Biochemist: Our target is a YbhB/YbcL family Raf kinase inhibitor-like protein from the Asgard group.

Its sequence is: MGKLKLTSPAFKNNGDMPKKHTCQGDEISPPLKISGVPKNAVSLVLIMTDPDVPIPKMVFAHWVICHMDPNTKSIKEGSSLENAIVGRNGAFQNKYMGPCPPWGKHRYVFKLYALDEKLPLDRKSRKTKVLKLMKGHIIEETELIGLYEKIKDKK

The starting minibinder is: EEEEDEEDEELLEELEKFFEKRDENSRFLRILLGALYEYDPEKFREMVKELLSATDEESINRIYYKIYKYLLEREEEEEEEEEQ

Predicted complex (target, then binder):
Amino acid sequence: MGKLKLTSPAFKNNGDMPKKHTCQGDEISPPLKISGVPKNAVSLVLIMTDPDVPIPKMVFAHWVICHMDPNTKSIKEGSSLENAIVGRNGAFQNKYMGPCPPWGKHRYVFKLYALDEKLPLDRKSRKTKVLKLMKGHIIEETELIGLYEKIKDKK
Amino acid sequence: EEEEDEEDEELLEELEKFFEKRDENSRFLRILLGALYEYDPEKFREMVKELLSATDEESINRIYYKIYKYLLEREEEEEEEEEQ
């Protein structure tokens, strides 16, 4: 398949996400590493979702990043992403929304897409519009999955 | 579904102010409203206006349940003929 790879120094694929990146900590975005981007890629898109929300068939968007430079090798912890466009998450905010599952252990799926075109997206763009416009333009995609369940603190 | 105008932008601003005054209960309500917007933007606008007019927690909780029930019921109907 392709060479596109997305990893994090903060957690392994299918591993637990540190509290730091969640509602029970600082709620800052995790660090990410990108490699193997196809040479014909013009832009990258990253969409972080929770498919395990207790609403049938609903996939909640935690983070929407468009127009990332295809040469991007890393996204630092808490990055402002000033050279990309941060679209609206499922709560209509232009930012990372950390894991905060109401109950149970949820998957947080970071999908990275390499595109052959820079799509007409802006800060009002939500997951659904991004996915719709990407159709026919995806060269390669990959994913990284983090897990999180709320830690119960009782004294 | 459709690119929404300045009126929706003003509504979203008021909604964010509503949530700034709340804590963890607001997180699941944010998820419900996000889902409602994707399913039925007209219903979203109706429910948000009701939510912004609510003056007590009982009213807010009733609207919360109304949204959740609406979303659960739409799934049963959506699967019938629209898969073609």
């Amino acid at each position: 398949m392709g060479k596109l790879k997305l990893t994090s120094p903060a957690f392994k694929n299918n591993g637990d996400m540190p509290k730091k990146h969640t509602c029970q900590g600082d709620e800052i975005s995790p660090p990410l590493k990108i490699s193997g981007v196809p040479k014909n890629a013009v832009s990258l898109v990253l969409i972080m979702t929770d498919p395990d929300v207790p609403i049938p068939k609903m996939v909640f968007a935690h983070w929407v990043i468009c127009h990332m430079d295809p040469n991007t090798k890393s996204i630092k912890e808490g990055s402002s992403l000033e050279n990309a466009i941060v679209g609206r998450n499922g709560a209509f905010q232009n930012k990372y929304m950390g894991p905060c599952p109401p109950w149970g252990k949820h998957r947080y799926v970071f999908k990275l897409y390499a595109l052959d075109e820079k799509l007409p997206l802006d800060r009002k763009s939500r997951k659904t519009k991004v996915l719709k416009l990407m159709k026919g333009h995806i060269i390669e995609e990959t994913e990284l999955i983090g897990l999180y369940e709320k830690i119960k603190d009782k004294k | 579904e459709e690119e929404e105008d300045e009126e929706d932008e003003e509504l979203l601003e008021e909604l964010e102010k509503f949530f700034e005054k709340r804590d963890e209960n607001s997180r699941f309500l944010r998820i419900l409203l996000g889902a409602l917007y994707e399913y039925d933007p007209e219903k979203f606008r109706e429910m948000v206006k009701e939510l912004l007019s609510a003056t007590d927690e009982e009213s807010i909780n009733r609207i919360y349940y109304k949204i959740y029930k609406y979303l659960l019921e739409r799934e049963e109907e959506e699967e019938e003929e629209e898969e073609q």

Where do they meet?

Structural biologist: Mostly on target loops. Binder helix 2 lies against target P54, I55, M58, F92 and the strand residue F60, with helices 1, 3 and 4 also making contact. All structures and outcomes here are computed predictions, not assay results.

Biochemist: Round one changes the binder's R to L at position 30 and I to L at 31. Characterise the outcome.

Structural biologist: Greatly impaired binding is predicted. In helix 2, R30 rests on target A91 and I31 on target F60. The variant has no reliable placement, and I can't tell which change is responsible.

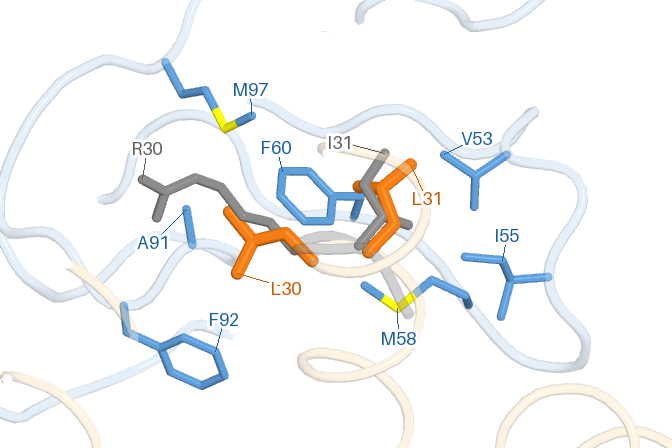
R to L at 30 and I to L at 31 near target A91 and F60, with old side chains gray, new ones orange and target residues blue. In every panel, a dashed line is a polar contact in that particular model; the discussion ignores those that don't recur across predictions.

Biochemist: How would you describe the impact of F to Y at position 28 and L to E at 33?

Structural biologist: Strongly negative, the prediction says, with no dependable pose. F28 sits against target P54 and P102, while L33 grazes target F92. A hydroxyl and a charge may suit these nonpolar surroundings poorly.

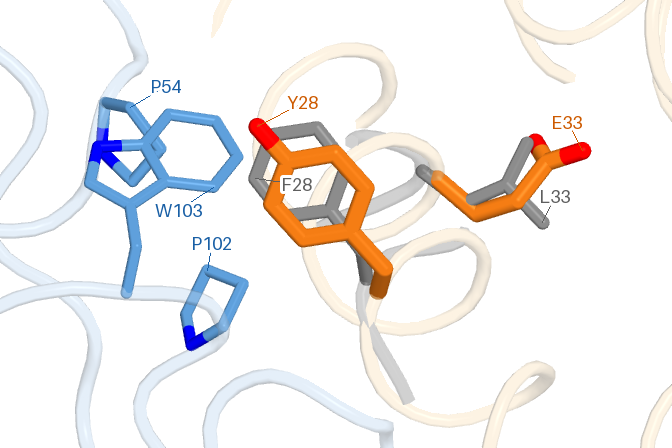
F to Y at 28 and L to E at 33, with target P54, P102 and W103.

Biochemist: Claim: R to L at position 30 with L to A at 33 binds better. Agree?

Structural biologist: Disagree; predicted binding is far worse, and the placement is uncertain. Both side chains shorten, which might remove support near target A91 and F92. The starting design remains the current lead.

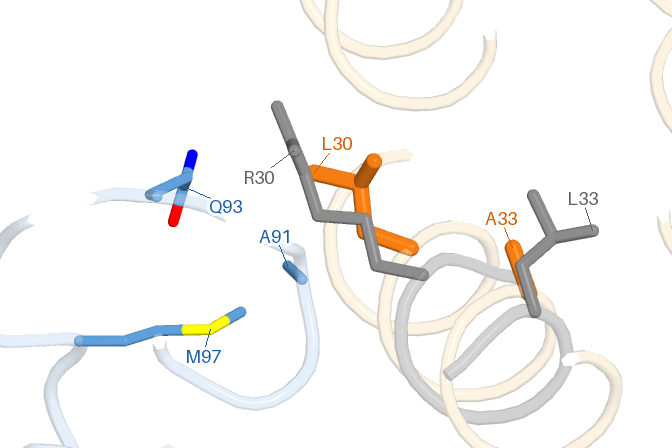
R to L at 30 and L to A at 33, with target A91, Q93 and M97.

Biochemist: Do E to L at position 4, R to S at 27 and R to K at 45 tighten or loosen the complex?

Structural biologist: They tighten the modelled complex, making this the current lead. S27 keeps target C100 but gives up arginine's contact with target C23 and salt bridge to target E27. Loop residue L4 now brushes target R88, and position 45 stays off the interface. Binder L71 gains target I55, while binder E16 loses its hydrogen bond to target Q93. These trades don't clearly explain the gain.

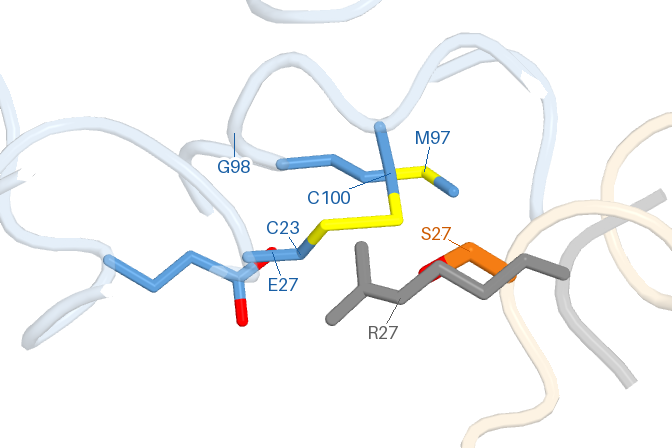
R to S at 27, with target C23, E27 and C100.

Biochemist: Characterise F to L at position 44 with L to W at 72.

Structural biologist: Impaired binding, as modelled. Position 44 still meets target F92, and 72 target P56. However, binder Y68 loses its hydrogen bond to the target's P54 backbone, and L71 leaves target I55. Perhaps the bulky tryptophan displaces helix 4.

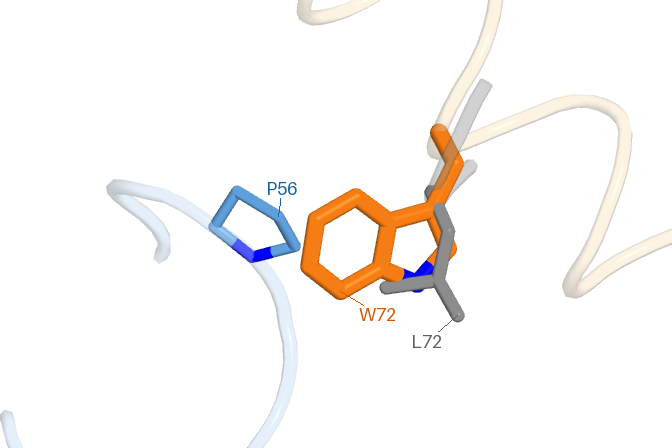
L to W at 72, beside target P56.

Biochemist: What is the impact of S to E at position 27 and I to V at 31?

Structural biologist: Negligible, by prediction, so the current lead stands. Position 27 still touches target C100. The smaller valine holds target F60 but loses M97, while binder F28 picks up target I55.

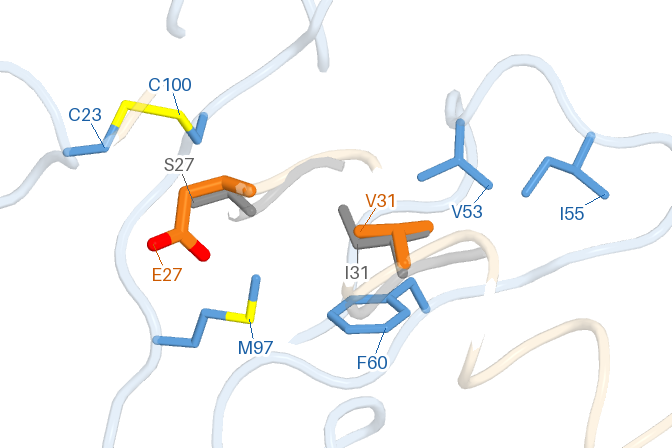
S to E at 27 and I to V at 31, with target C100, F60 and M97.

Biochemist: Claim: E to S at position 38 with E to K at 75 beats the current lead.

Structural biologist: Disagree; it is predicted to bind worse. Binder E38 forms a salt bridge with target R126, and binder E75 with target K57. Both bridges disappear, and the new lysine may repel K57, though it still touches target P56.

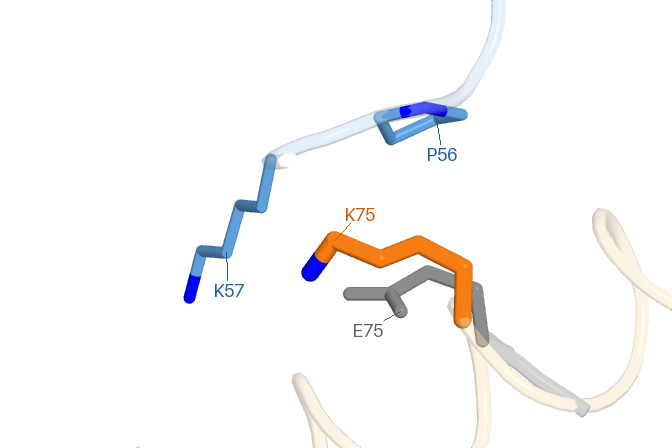
E to K at 75, with target P56 and K57.

Biochemist: Do L to I at position 12 and I to V at 31 tighten or loosen the complex?

Structural biologist: They tighten it in the model, and both carry forward. I12 in helix 1 keeps target F92, and V31 exchanges target M97 for V53 while retaining F60. Binder L4 settles onto target R88, and binder F28 gains target I55 as binder L71 loses it. The contrast with round six suggests that the change accompanying valine matters.

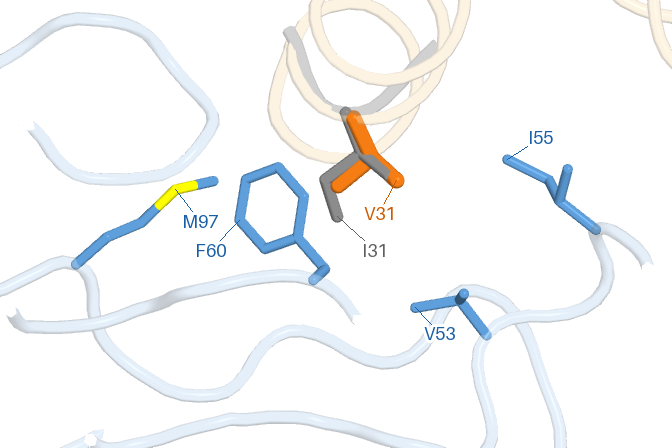
I to V at 31, with target V53, F60 and M97.

Biochemist: Characterise E to M at position 1 with G to Y at 34.

Structural biologist: Severely impaired predicted binding, with no trustworthy pose. E1 only skims target R126, and G34 lies close to target G90 and F92. A large ring may not fit where glycine does.

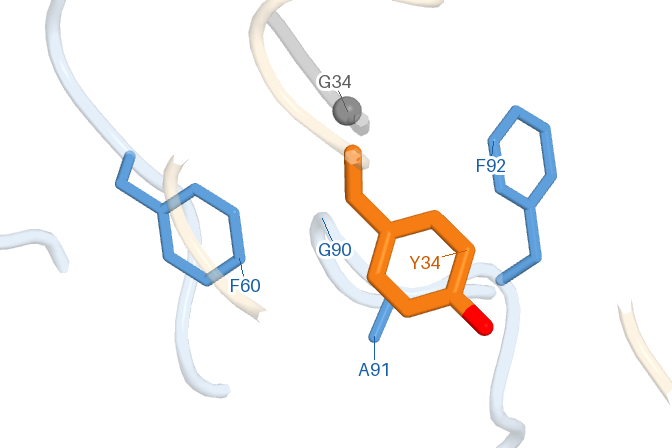
G to Y at 34, with target F60, G90 and F92.

Biochemist: What impact do E to V at position 1 and E to D at 82 have?

Structural biologist: Little is predicted, so neither is kept. Position 1 trades its slight touch on target R126 for packing against T128 and K132, while 82 loses a marginal contact with target K57. Binder L71 regains target I55, without evident benefit.

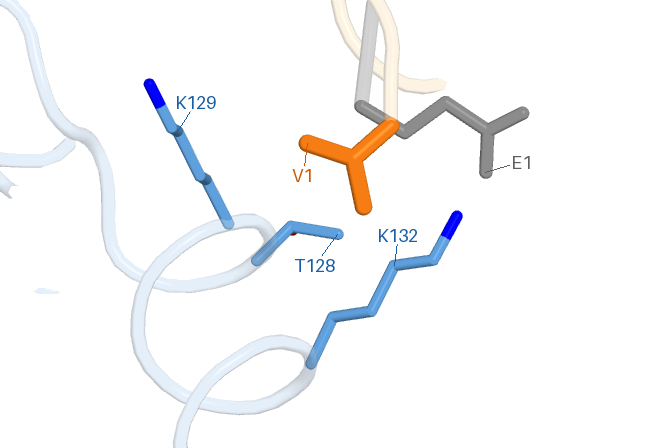
E to V at 1, with target T128 and K132.

Biochemist: Claim: R to L at position 30 with E to K at 38 makes a better binder.

Structural biologist: Disagree; computed binding is far worse, and the pose is unresolved. R30 spans target A91 and M97, which leucine may be too short to do. Lysine at 38 also puts a positive charge where glutamate pairs with target R126.

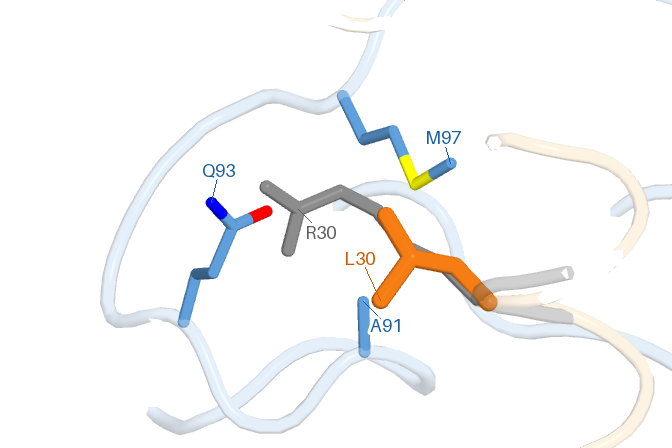
R to L at 30, laid onto the earlier design's pose, with target A91, Q93 and M97.

Biochemist: Do V to M at position 31, L to Q at 33 and Y to L at 37 tighten or loosen the complex?

Structural biologist: They loosen it greatly in the model, leaving no reliable arrangement. V31 fits against target V53 and F60, L33 grazes target F92, and Y37 lies against target F92 and R126. Crowding, added polarity or the missing ring could each contribute.

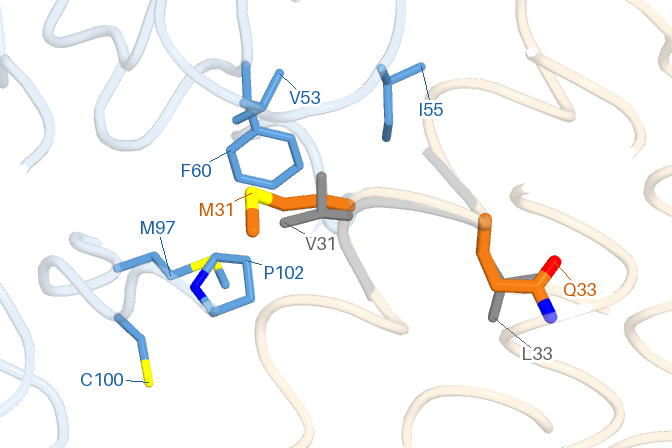
V to M at 31 and L to Q at 33, with target V53, I55 and F60.

Biochemist: Characterise A to L at position 35 with Y to F at 37.

Structural biologist: Improved binding is predicted, and this becomes the current lead. Alanine reaches only target M58, whereas leucine also reaches I55 and F60, plausibly filling out that hydrophobic patch. F37 keeps target F92 and R126 without the hydroxyl. Binder E38 switches its salt bridge to target K127, and binder Y68 and L71 gain target I55 as binder F28 releases it. Neither change is tested alone.

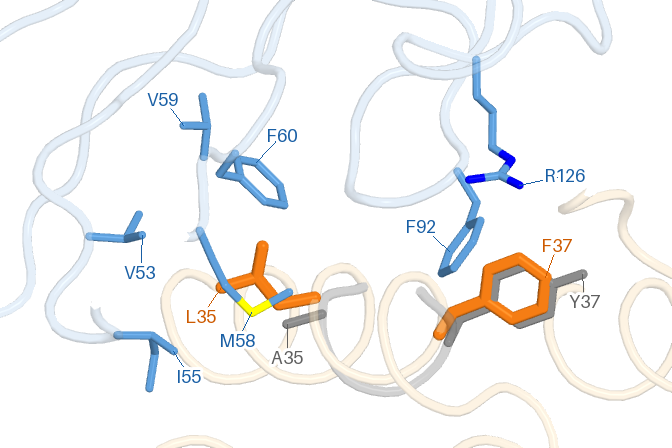
A to L at 35 and Y to F at 37, with target I55, M58, F60, F92 and R126.

Biochemist: How would you describe the impact of R to Y at position 30 and G to D at 34?

Structural biologist: Sharply negative, by prediction, and the binder can't be placed with confidence. A rigid ring may not follow arginine's path across target A91 and M97, and aspartate adds bulk and charge beside target G90 and F92.

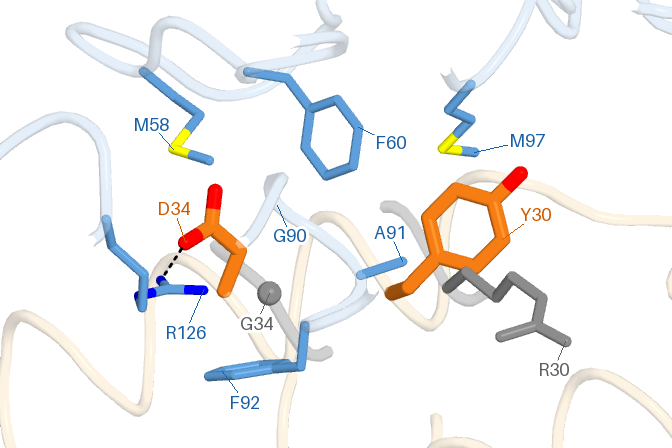
R to Y at 30 and G to D at 34, with target G90, A91, F92 and M97.

Biochemist: Claim: L to N at position 32, G to D at 34 and Y to Q at 64 improve on the current lead.

Structural biologist: Disagree; expected binding is far worse. D34 meets target F60 and G90 and even forms a salt bridge with R126, but polar N32 nearly loses leucine's contact with target I55. Position 64 stays off the interface. Binder L4, S27 and F28 lose target R88, C100 and P102, respectively, so lost packing may outweigh the new bridge.

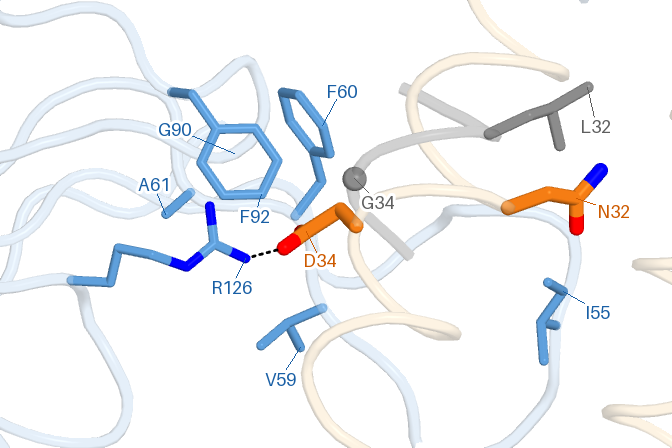
L to N at 32 and G to D at 34, with target I55, F60, G90 and R126.

Biochemist: Do E to V at position 38 and R to T at 74 tighten or loosen the complex?

Structural biologist: Neither; modelled binding is about the same, and the current lead stays. Position 38 loses its bridge to target K127, and 74 loses target M58 and a hydrogen bond to the P56 backbone. Binder E75's bridge goes too. Binder Y39 and L71 gain target M58, which may compensate.

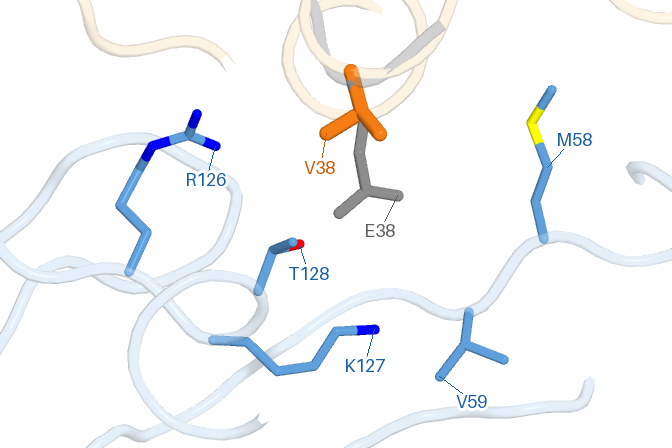
E to V at 38, with target R126 and K127.

Biochemist: Characterise E to Q at position 24 with E to V at 75.

Structural biologist: Predicted binding is essentially unchanged, so neither carries forward. Loop position 24 has no lasting contact either way. V75 keeps target P56 but loses the K57 salt bridge, suggesting that this bridge is dispensable here.

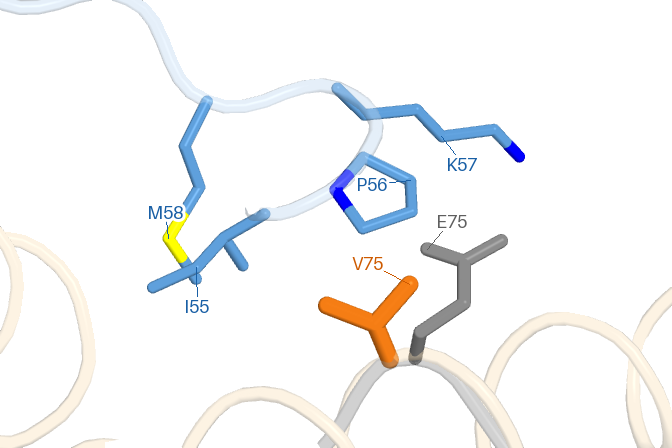
E to V at 75, with target P56 and K57.

Biochemist: What is the impact of E to M at position 2 and L to Q at 72?

Structural biologist: Negligible in the prediction, and neither is kept. Position 2 trades its hydrogen bond to target T128 for a backbone one to R126. Q72 retains target I55 and adds a hydrogen bond to the P54 backbone, while binder E38 loses its bridge to target K127. These may cancel out.

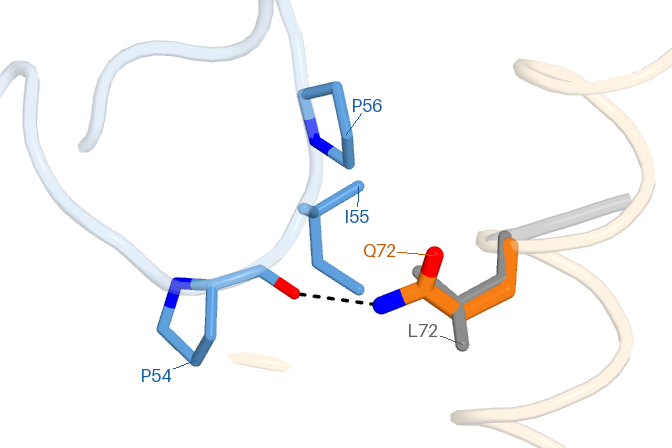
L to Q at 72, with target P54, I55 and P56.

Biochemist: Which design is best overall?

Structural biologist: The one from round thirteen, predicted to bind far better than the start, with a confidently modelled interface. It carries L4, I12, S27, V31, L35, F37 and K45.

Its sequence is: EEELDEEDEELIEELEKFFEKRDENSSFLRVLLGLLFEYDPEKFKEMVKELLSATDEESINRIYYKIYKYLLEREEEEEEEEEQ

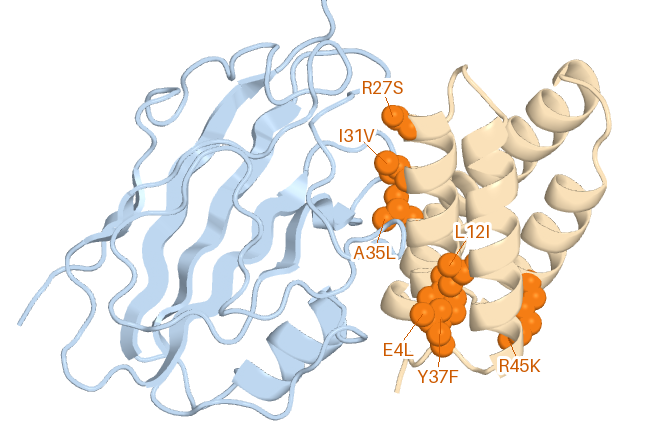
The final complex, with the target pale blue, the binder pale orange and side chains that differ from the start as orange spheres.

Biochemist: So what does this target want from a binder?

Structural biologist: The predictions favor a hydrophobic face on helix 2, with F28 against target P54 and P102, a compact V31 on target F60, and leucines at 32 and 35 covering target I55, M58 and F60. Binder L4, I12, F37 and F44 surround target F92, while Y68, L71 and L72 in helix 4 gather around target I55. Glutamates at 9, 38 and 75 complement the target's basic residues, though 38 and 75 each tolerate valine.

They also favor keeping binder R30, L33 and G34. Every variant altering one of them fares far worse, although always alongside other changes. With the same caution, avoid added polarity at 28 and 32, tryptophan at 72, and lysine at 38 or 75.